Scientist: How does a binder grip a helical face whose small side chains, such as glycine and alanine, lie among bulkier and charged ones?

Colleague: It has to fit shallow nonpolar surface while accommodating the polar groups nearby. That is the problem on this DUF4136 domain-containing protein from Devosia. The structures are computed, and every effect on binding is inferred from those models rather than measured.

Scientist: The target sequence is: MRTIAPLFALALLVLPATAQETWSAYENPAFNYAVDIPPGFEGQGAEANGSGETFLFDGRVGRLKIWAAPLGASGFETESYGQLASDMASGWGVTERSTTPTWATWSGAKKDRVLKEHMIALCDGKAYAALRFDYAQTDRSKFDPLVDQLVASLKADC

The starting minibinder is: QDDDGSSIFQFFFYKFQEAKEISSPDDLKKIIEFVKEFFDEYVENGGYYDDYNDDDREFFSEFYKLIIRELEKRLKKRQ

Structure prediction before any mutation:
Amino acid sequence: MRTIAPLFALALLVLPATAQETWSAYENPAFNYAVDIPPGFEGQGAEANGSGETFLFDGRVGRLKIWAAPLGASGFETESYGQLASDMASGWGVTERSTTPTWATWSGAKKDRVLKEHMIALCDGKAYAALRFDYAQTDRSKFDPLVDQLVASLKADC
Amino acid sequence: QDDDGSSIFQFFFYKFQEAKEISSPDDLKKIIEFVKEFFDEYVENGGYYDDYNDDDREFFSEFYKLIIRELEKRLKKRQ
Repeated sequence: MRTIAPLFALALLVLPATAQETWSAYENPAFNYAVDIPPGFEGQGAEANGSGETFLFDGRVGRLKIWAAPLGASGFETESYGQLASDMASGWGVTERSTTPTWATWSGAKKDRVLKEHMIALCDGKAYAALRFDYAQTDRSKFDPLVDQLVASLKADC
Repeated sequence: QDDDGSSIFQFFFYKFQEAKEISSPDDLKKIIEFVKEFFDEYVENGGYYDDYNDDDREFFSEFYKLIIRELEKRLKKRQ
């Protein structure tokens, strides 16, 4: 009787750990919202009031600002119209705008920059959260693909 | 007045922000009347309208309605 030990050549394929660029979670407990931060965006430090943070890609090539603020008595829709009006007044060519009682979004172009802003009402109706993403028009191929996922990731933590 | 690219949106936005700090009912009434008169003169009667497309005019009318509604609601609270 001879048992030849089966040589299981364990071809553990060392799949290259594809360094898949992964998004990281940003959670804000002061205002109860969350958003996902694209890979390569480096935080510049929390805002002093705990409302959010600015993230930069490669210094200043891409800029992502995340924040929240109280609505006061004016309500979400009035606040979102006011911010959109401020961008129009600052010379942004605004496109693809939608404003609703509970969320707002718009795209913009000004000189050599493009902009995306998205706002959501927070669960208690007393605050909003927002993101503002701007980058050079020459970098659209790099950053345009991130926009929809970024916008979709901004959520109230109810 | 100047040619720095200032727009009717900047004017309304600044008046809305200014009105947020107003507590007196008489001063709120004055701001409401001023905003209505400015809108009539510069938006409906053709002042700055030629500088804006139809989408911008629609947005501006919607923003004006929101501002007036908010200011009138604030005035009711003070009376």

What does the mutation F13V do?

Colleague: F13, in the binder's first helix, rests on the target's G82. Predicted binding is improved. Valine lies against target A85, and binder E70 gains a hydrogen bond to target T78. The smaller side chain may let the helices settle together. This design becomes the parent.

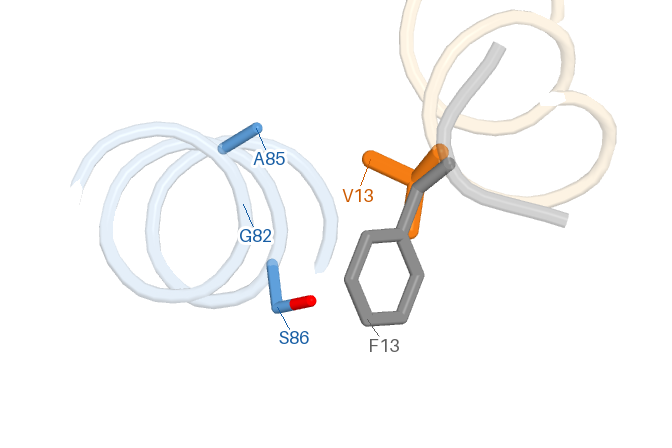
F13V near target G82, A85 and S86, with the old side chain gray, the new one orange and target residues blue. Throughout, dashed lines are the polar contacts of just the one model drawn; the description keeps to bonds found in a majority of the models.

Scientist: What about F9L with E70K?

Colleague: F9 covers the target's A85, M88 and A89, while E70, in the fourth helix, meets target S74 and T78. The pair is expected to hurt badly. No reliable complex emerges, so neither mutation can be singled out, and the parent stays.

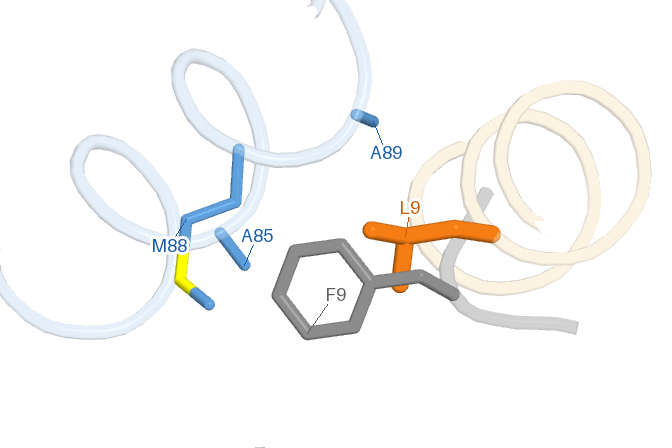
F9L with target A85, M88 and A89.

Scientist: And F16Y with E70F?

Colleague: Both original residues lie against the target's S74 and T78. This design comes out ahead in the prediction. Y16 hydrogen-bonds to target S74 and E79, and F70 rests on target A73 and S74. The hydroxyl plausibly suits this polar edge while phenylalanine adds nonpolar cover, though their contributions are inseparable. Both carry forward.

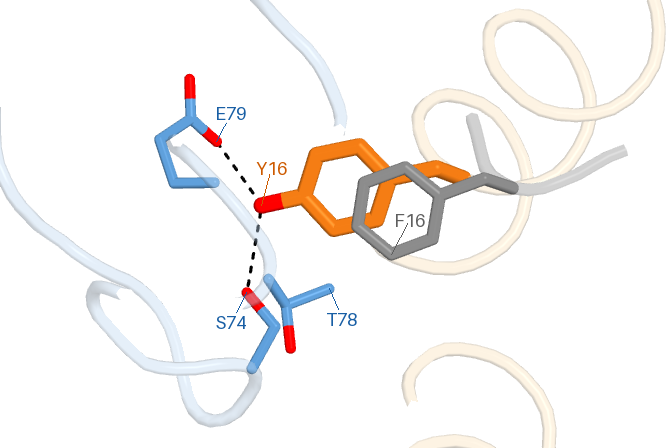
F16Y with target S74, T78 and E79.

Scientist: Suppose the design has D55K and F59L.

Colleague: D55 only grazes the target's R97, whereas F59 nestles among target Y81, L84, A85 and M88. Predicted binding is sharply reduced, with no dependable placement of the binder. Losing the ring or putting a positive charge near arginine could be responsible.

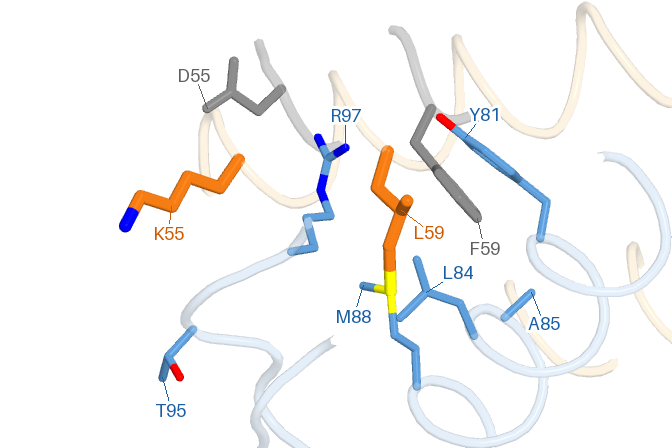
F59L and D55K with target Y81, L84, A85, M88, T95 and R97.

Scientist: F9I on its own?

Colleague: In this parent, F9 touches the target's M88 and A89. Predicted binding is essentially unchanged. Isoleucine keeps those contacts and reaches target A85, suggesting that a ring is unnecessary here. The parent keeps F9.

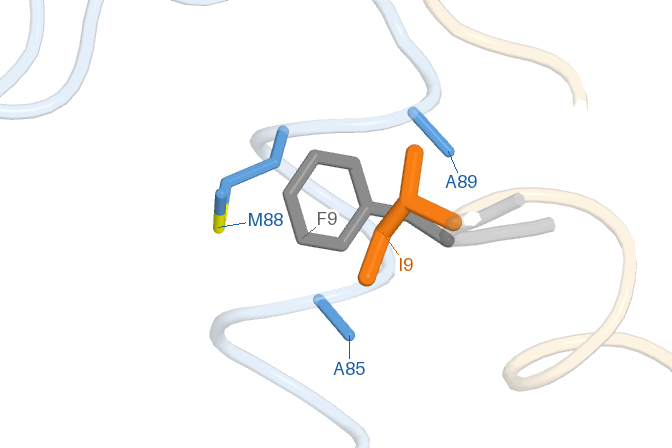
F9I with target A85, M88 and A89.

Scientist: How does D55N fare with L66K?

Colleague: D55 skims the target's R97, and L66 lies across target E77, T78 and Y81. The design falls behind in the prediction, although N55 makes a backbone hydrogen bond with R97 and K66 a salt bridge with E77. An exposed ion pair may be poor compensation for leucine's nonpolar fit, but either mutation could contribute.

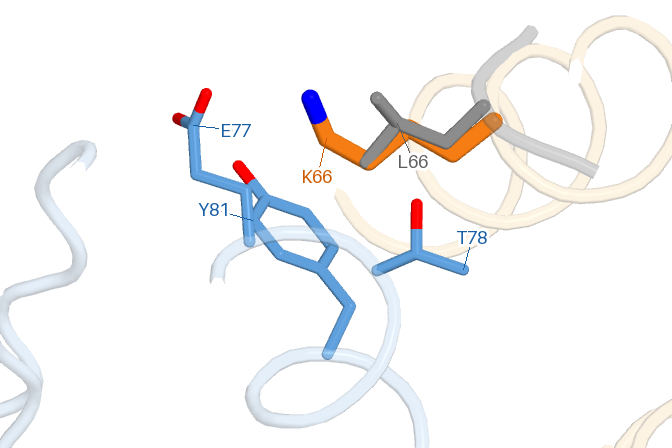
L66K with target E77, T78 and Y81.

Scientist: What happens with D3E and F70Y?

Colleague: D3 has no lasting contact with the target, and F70 sits on the target's A73 and S74. Together they are expected to hurt. E3 stays unengaged and Y70 keeps the same partners, while binder Y16 loses its packing against target E79. The added hydroxyl finds no hydrogen bond across the interface, but the cause is uncertain.

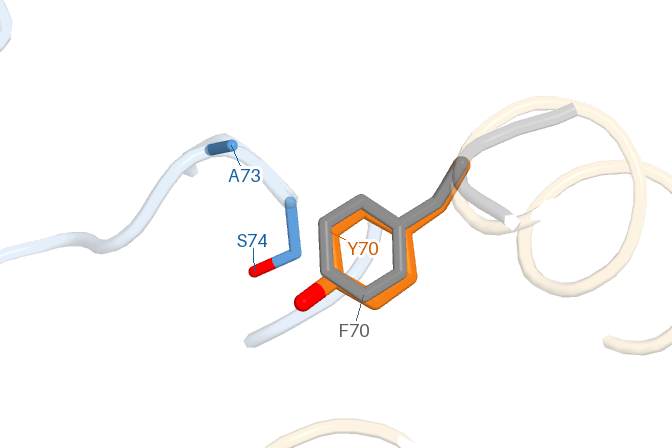
F70Y with target A73 and S74.

Scientist: And L66V?

Colleague: L66 spans the target's E77, T78 and Y81. Predicted binding is reduced. Valine no longer reaches E77, binder Y16 loses target S74, and binder D56 loses its salt bridge to target R97. Despite new contacts from binder F59 and E62, leucine's extra length seems to seat the binder better.

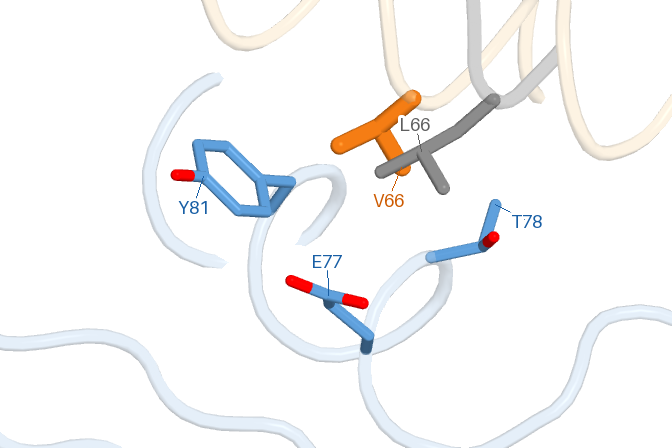
L66V with target E77, T78 and Y81.

Scientist: What of S7A with L28I?

Colleague: Neither S7, in the first helix, nor L28, in the second, steadily touches the target. The pair is expected to help and enters the parent. Neither replacement engages the target, so contacts offer no explanation. Alanine's preference for helices is one possibility.

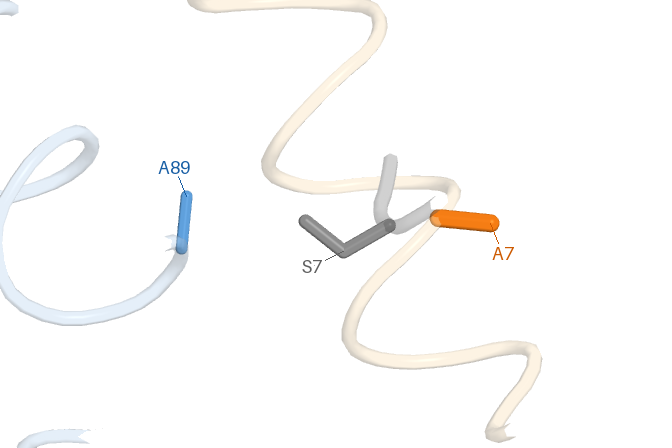
S7A with target A89.

Scientist: Y16H together with L66H?

Colleague: Y16 hydrogen-bonds to the target's S74 and E79 and covers target T78 and G82. L66 lies on target E77, T78 and Y81. This design lands far behind in the prediction, without a trustworthy binding arrangement. Histidine may lack the reach needed at 16, the nonpolar character needed at 66, or both.

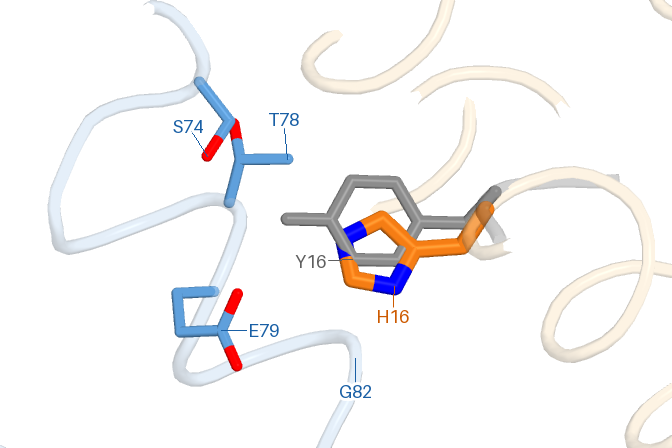
Y16H with target S74, T78, E79 and G82.

Scientist: What about F9I with F60L?

Colleague: F9 touches the target's M88 and A89, while F60, in the fourth helix, has no steady target partner. Predicted binding is improved, and both are kept. I9 adds target A85, and L60 stays off the interface. F9I alone made little difference in an earlier parent, so F60L may help through internal packing, but it is never tested alone.

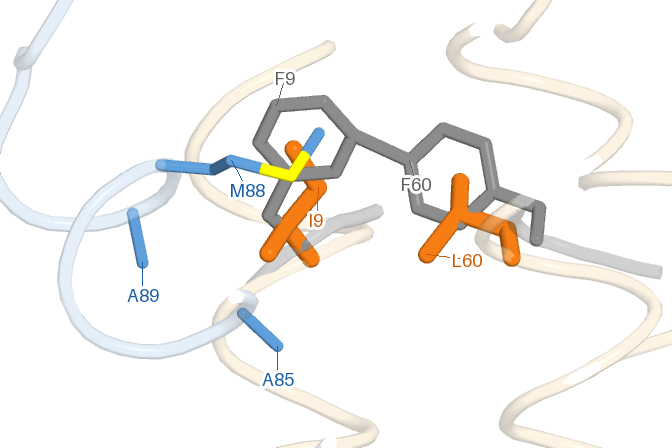
F9I and F60L with target A85, M88 and A89.

Scientist: And S6E with S61K?

Colleague: S6 hydrogen-bonds to the backbone of the target's A89, and S61 makes no regular target contact. The prediction hardly moves, so the parent stands. E6 merely brushes target M88, A89 and G91, and K61 stays unengaged. Serine's hydrogen bond appears dispensable.

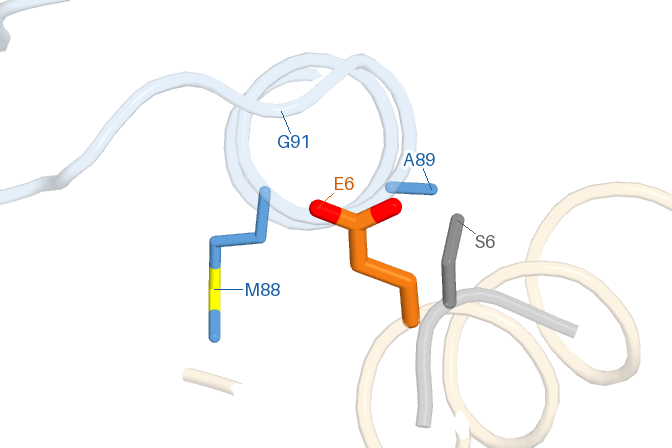
S6E with target M88, A89 and G91.

Scientist: How about Y16M and K20A?

Colleague: Y16 bonds to the target's S74 and E79, and K20 forms a salt bridge with that same glutamate. Predicted binding is greatly reduced. M16 has no steady partner, A20 just grazes S74, and binder L66 loses target T78. Removing both polar links to E79 probably loosens this end of the interface.

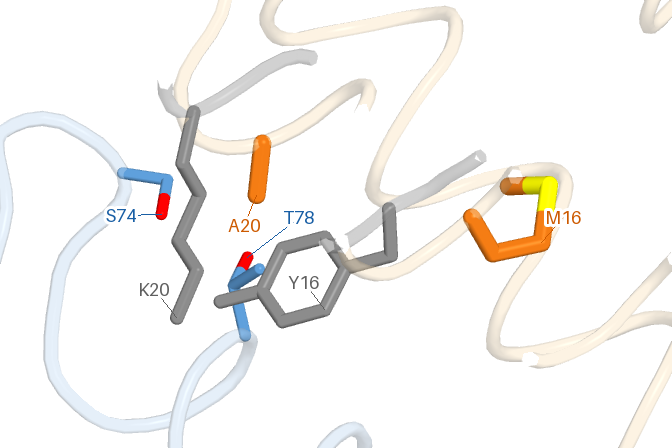
Y16M and K20A with target S74 and T78, the old binder overlaid on the new pose.

Scientist: What do D55L and F59V do?

Colleague: D55 now makes a backbone hydrogen bond with the target's R97, and F59 sits among target Y81, L84, A85 and M88. The combination is expected to hurt. L55 leans on target V94 and R97, V59 reaches R97 but misses A85, and binder D56 loses its salt bridge. Valine may underfill the space, though the lost polar contacts could also matter.

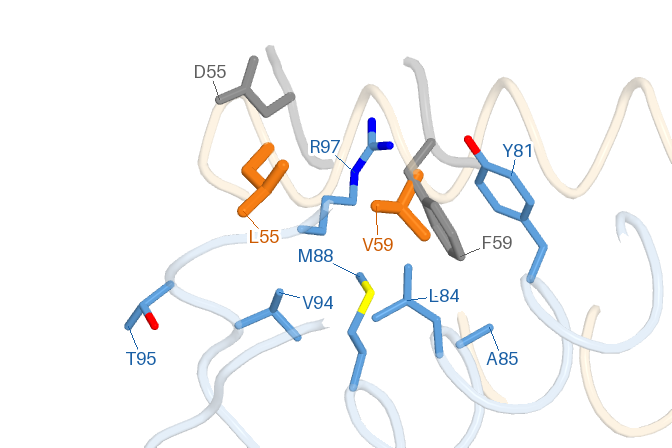
F59V and D55L with target Y81, L84, A85, M88, V94, T95 and R97.

Scientist: Y16Q alone?

Colleague: Y16 stretches over the target's S74, T78, E79 and G82. The design comes out behind in the prediction. Glutamine meets only T78, hydrogen-bonding to its backbone, and binder L66 loses that threonine. Polarity apparently cannot replace a broad ring with a hydroxyl at its tip.

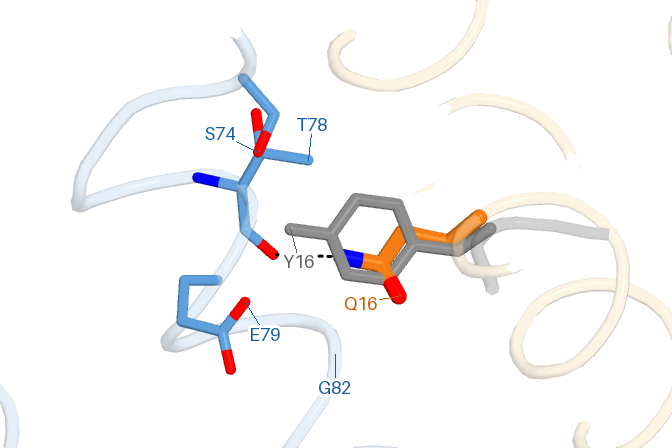
Y16Q with target S74, T78, E79 and G82.

Scientist: And S6E with G46P?

Colleague: S6 bonds to the backbone of the target's A89, while G46 sits in a loop without steady target contact. Predicted binding stays about level. E6 rests against A89 and P46 remains clear, again suggesting tolerance at position 6. Neither is kept.

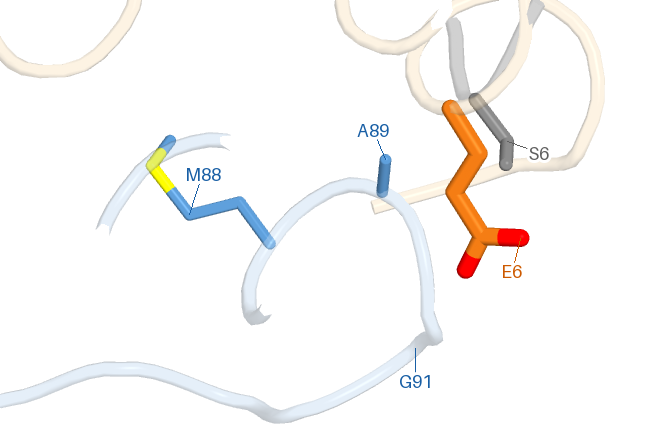
S6E with target M88, A89 and G91.

Scientist: What about E41K?

Colleague: E41, in the second helix, lies away from the target. Reversing its charge is expected to hurt. K41 is equally remote, though binder D55 loses its hydrogen bond with target R97. No direct contact explains this, so the effect may be indirect.

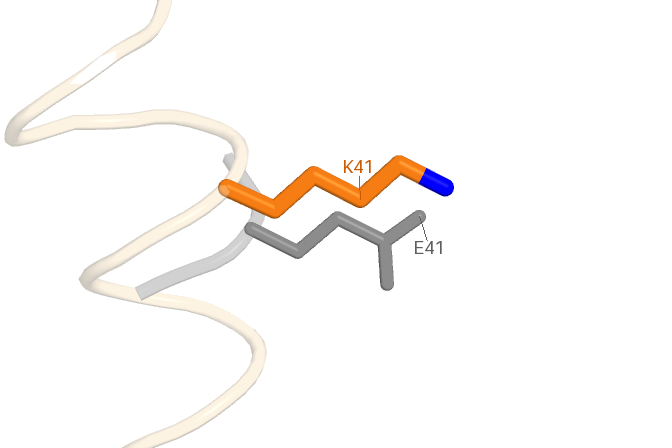
E41K, with no target residue close enough to draw.

Scientist: Y64K with K73R?

Colleague: These fourth-helix residues have no consistent target partners. Predicted binding is much the same, leaving the parent in place. K64 stays unengaged, and binder R73 skims the target's A73 and S74, probably too lightly to matter. The hydrogen bond from binder D55 disappears here too, so it seems inessential.

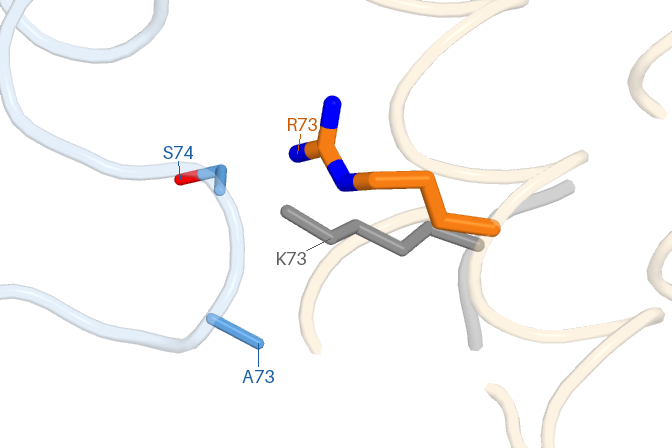
Binder K73R with target A73 and S74.

Scientist: And D56T with E62D?

Colleague: D56 forms a salt bridge with the target's R97, and E62 lies against target Y81. The design finishes about even with the parent in the prediction and is not adopted. T56 touches target M88, D62 retains Y81, and binder F59 gains R97. New packing may offset the lost salt bridge.

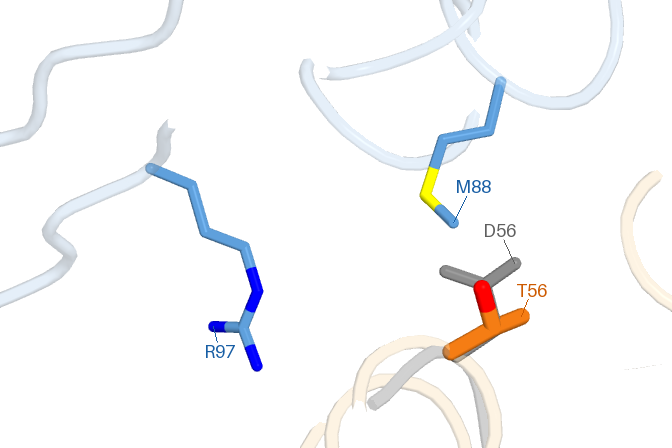
D56T with target M88 and R97.

Scientist: Which design is best overall?

Colleague: The one carrying S7A, F9I, F13V, F16Y, L28I, F60L and E70F. It is far ahead of the start in the prediction, with a confidently modelled interface. Its sequence is: QDDDGSAIIQFFVYKYQEAKEISSPDDIKKIIEFVKEFFDEYVENGGYYDDYNDDDREFLSEFYKLIIRFLEKRLKKRQ

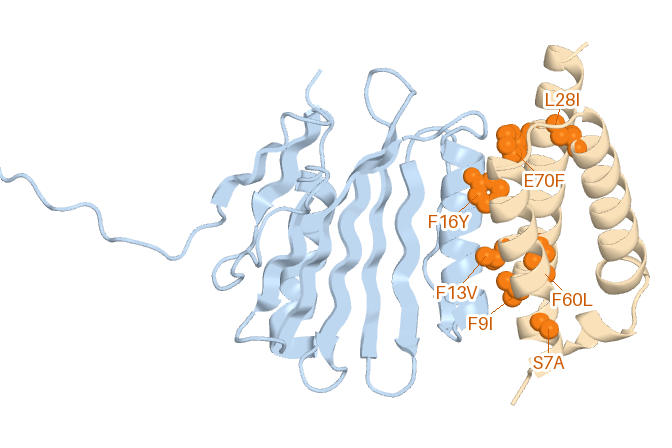
The final complex, with the target pale blue, the binder pale orange and side chains that differ from the start as orange spheres.

Scientist: So what does this target want from a binder?

Colleague: The predictions favor two helices presenting closely fitted nonpolar side chains. On the first, that means isoleucine or phenylalanine at 9 over target M88 and A89, and compact valine at 13 against target A85 and S86. Tyrosine at 16 combines packing with hydrogen bonds to target S74 and E79, supported by the salt bridge from binder K20.

On the fourth helix, they favor phenylalanine at 59 and leucine at 66, both against target Y81, and phenylalanine at 70 over target A73 and S74. Binder F63 also covers target Y81, G82 and A85, but is never varied. Positions 6, 56 and 62 appear more forgiving.

The predictions argue against replacing Y16, shrinking F59, or making L66 shorter or polar, although much of that evidence comes from paired mutations. They also caution against trading a good nonpolar fit for an extra salt bridge, or assuming that a distant charge such as binder E41 is free to change.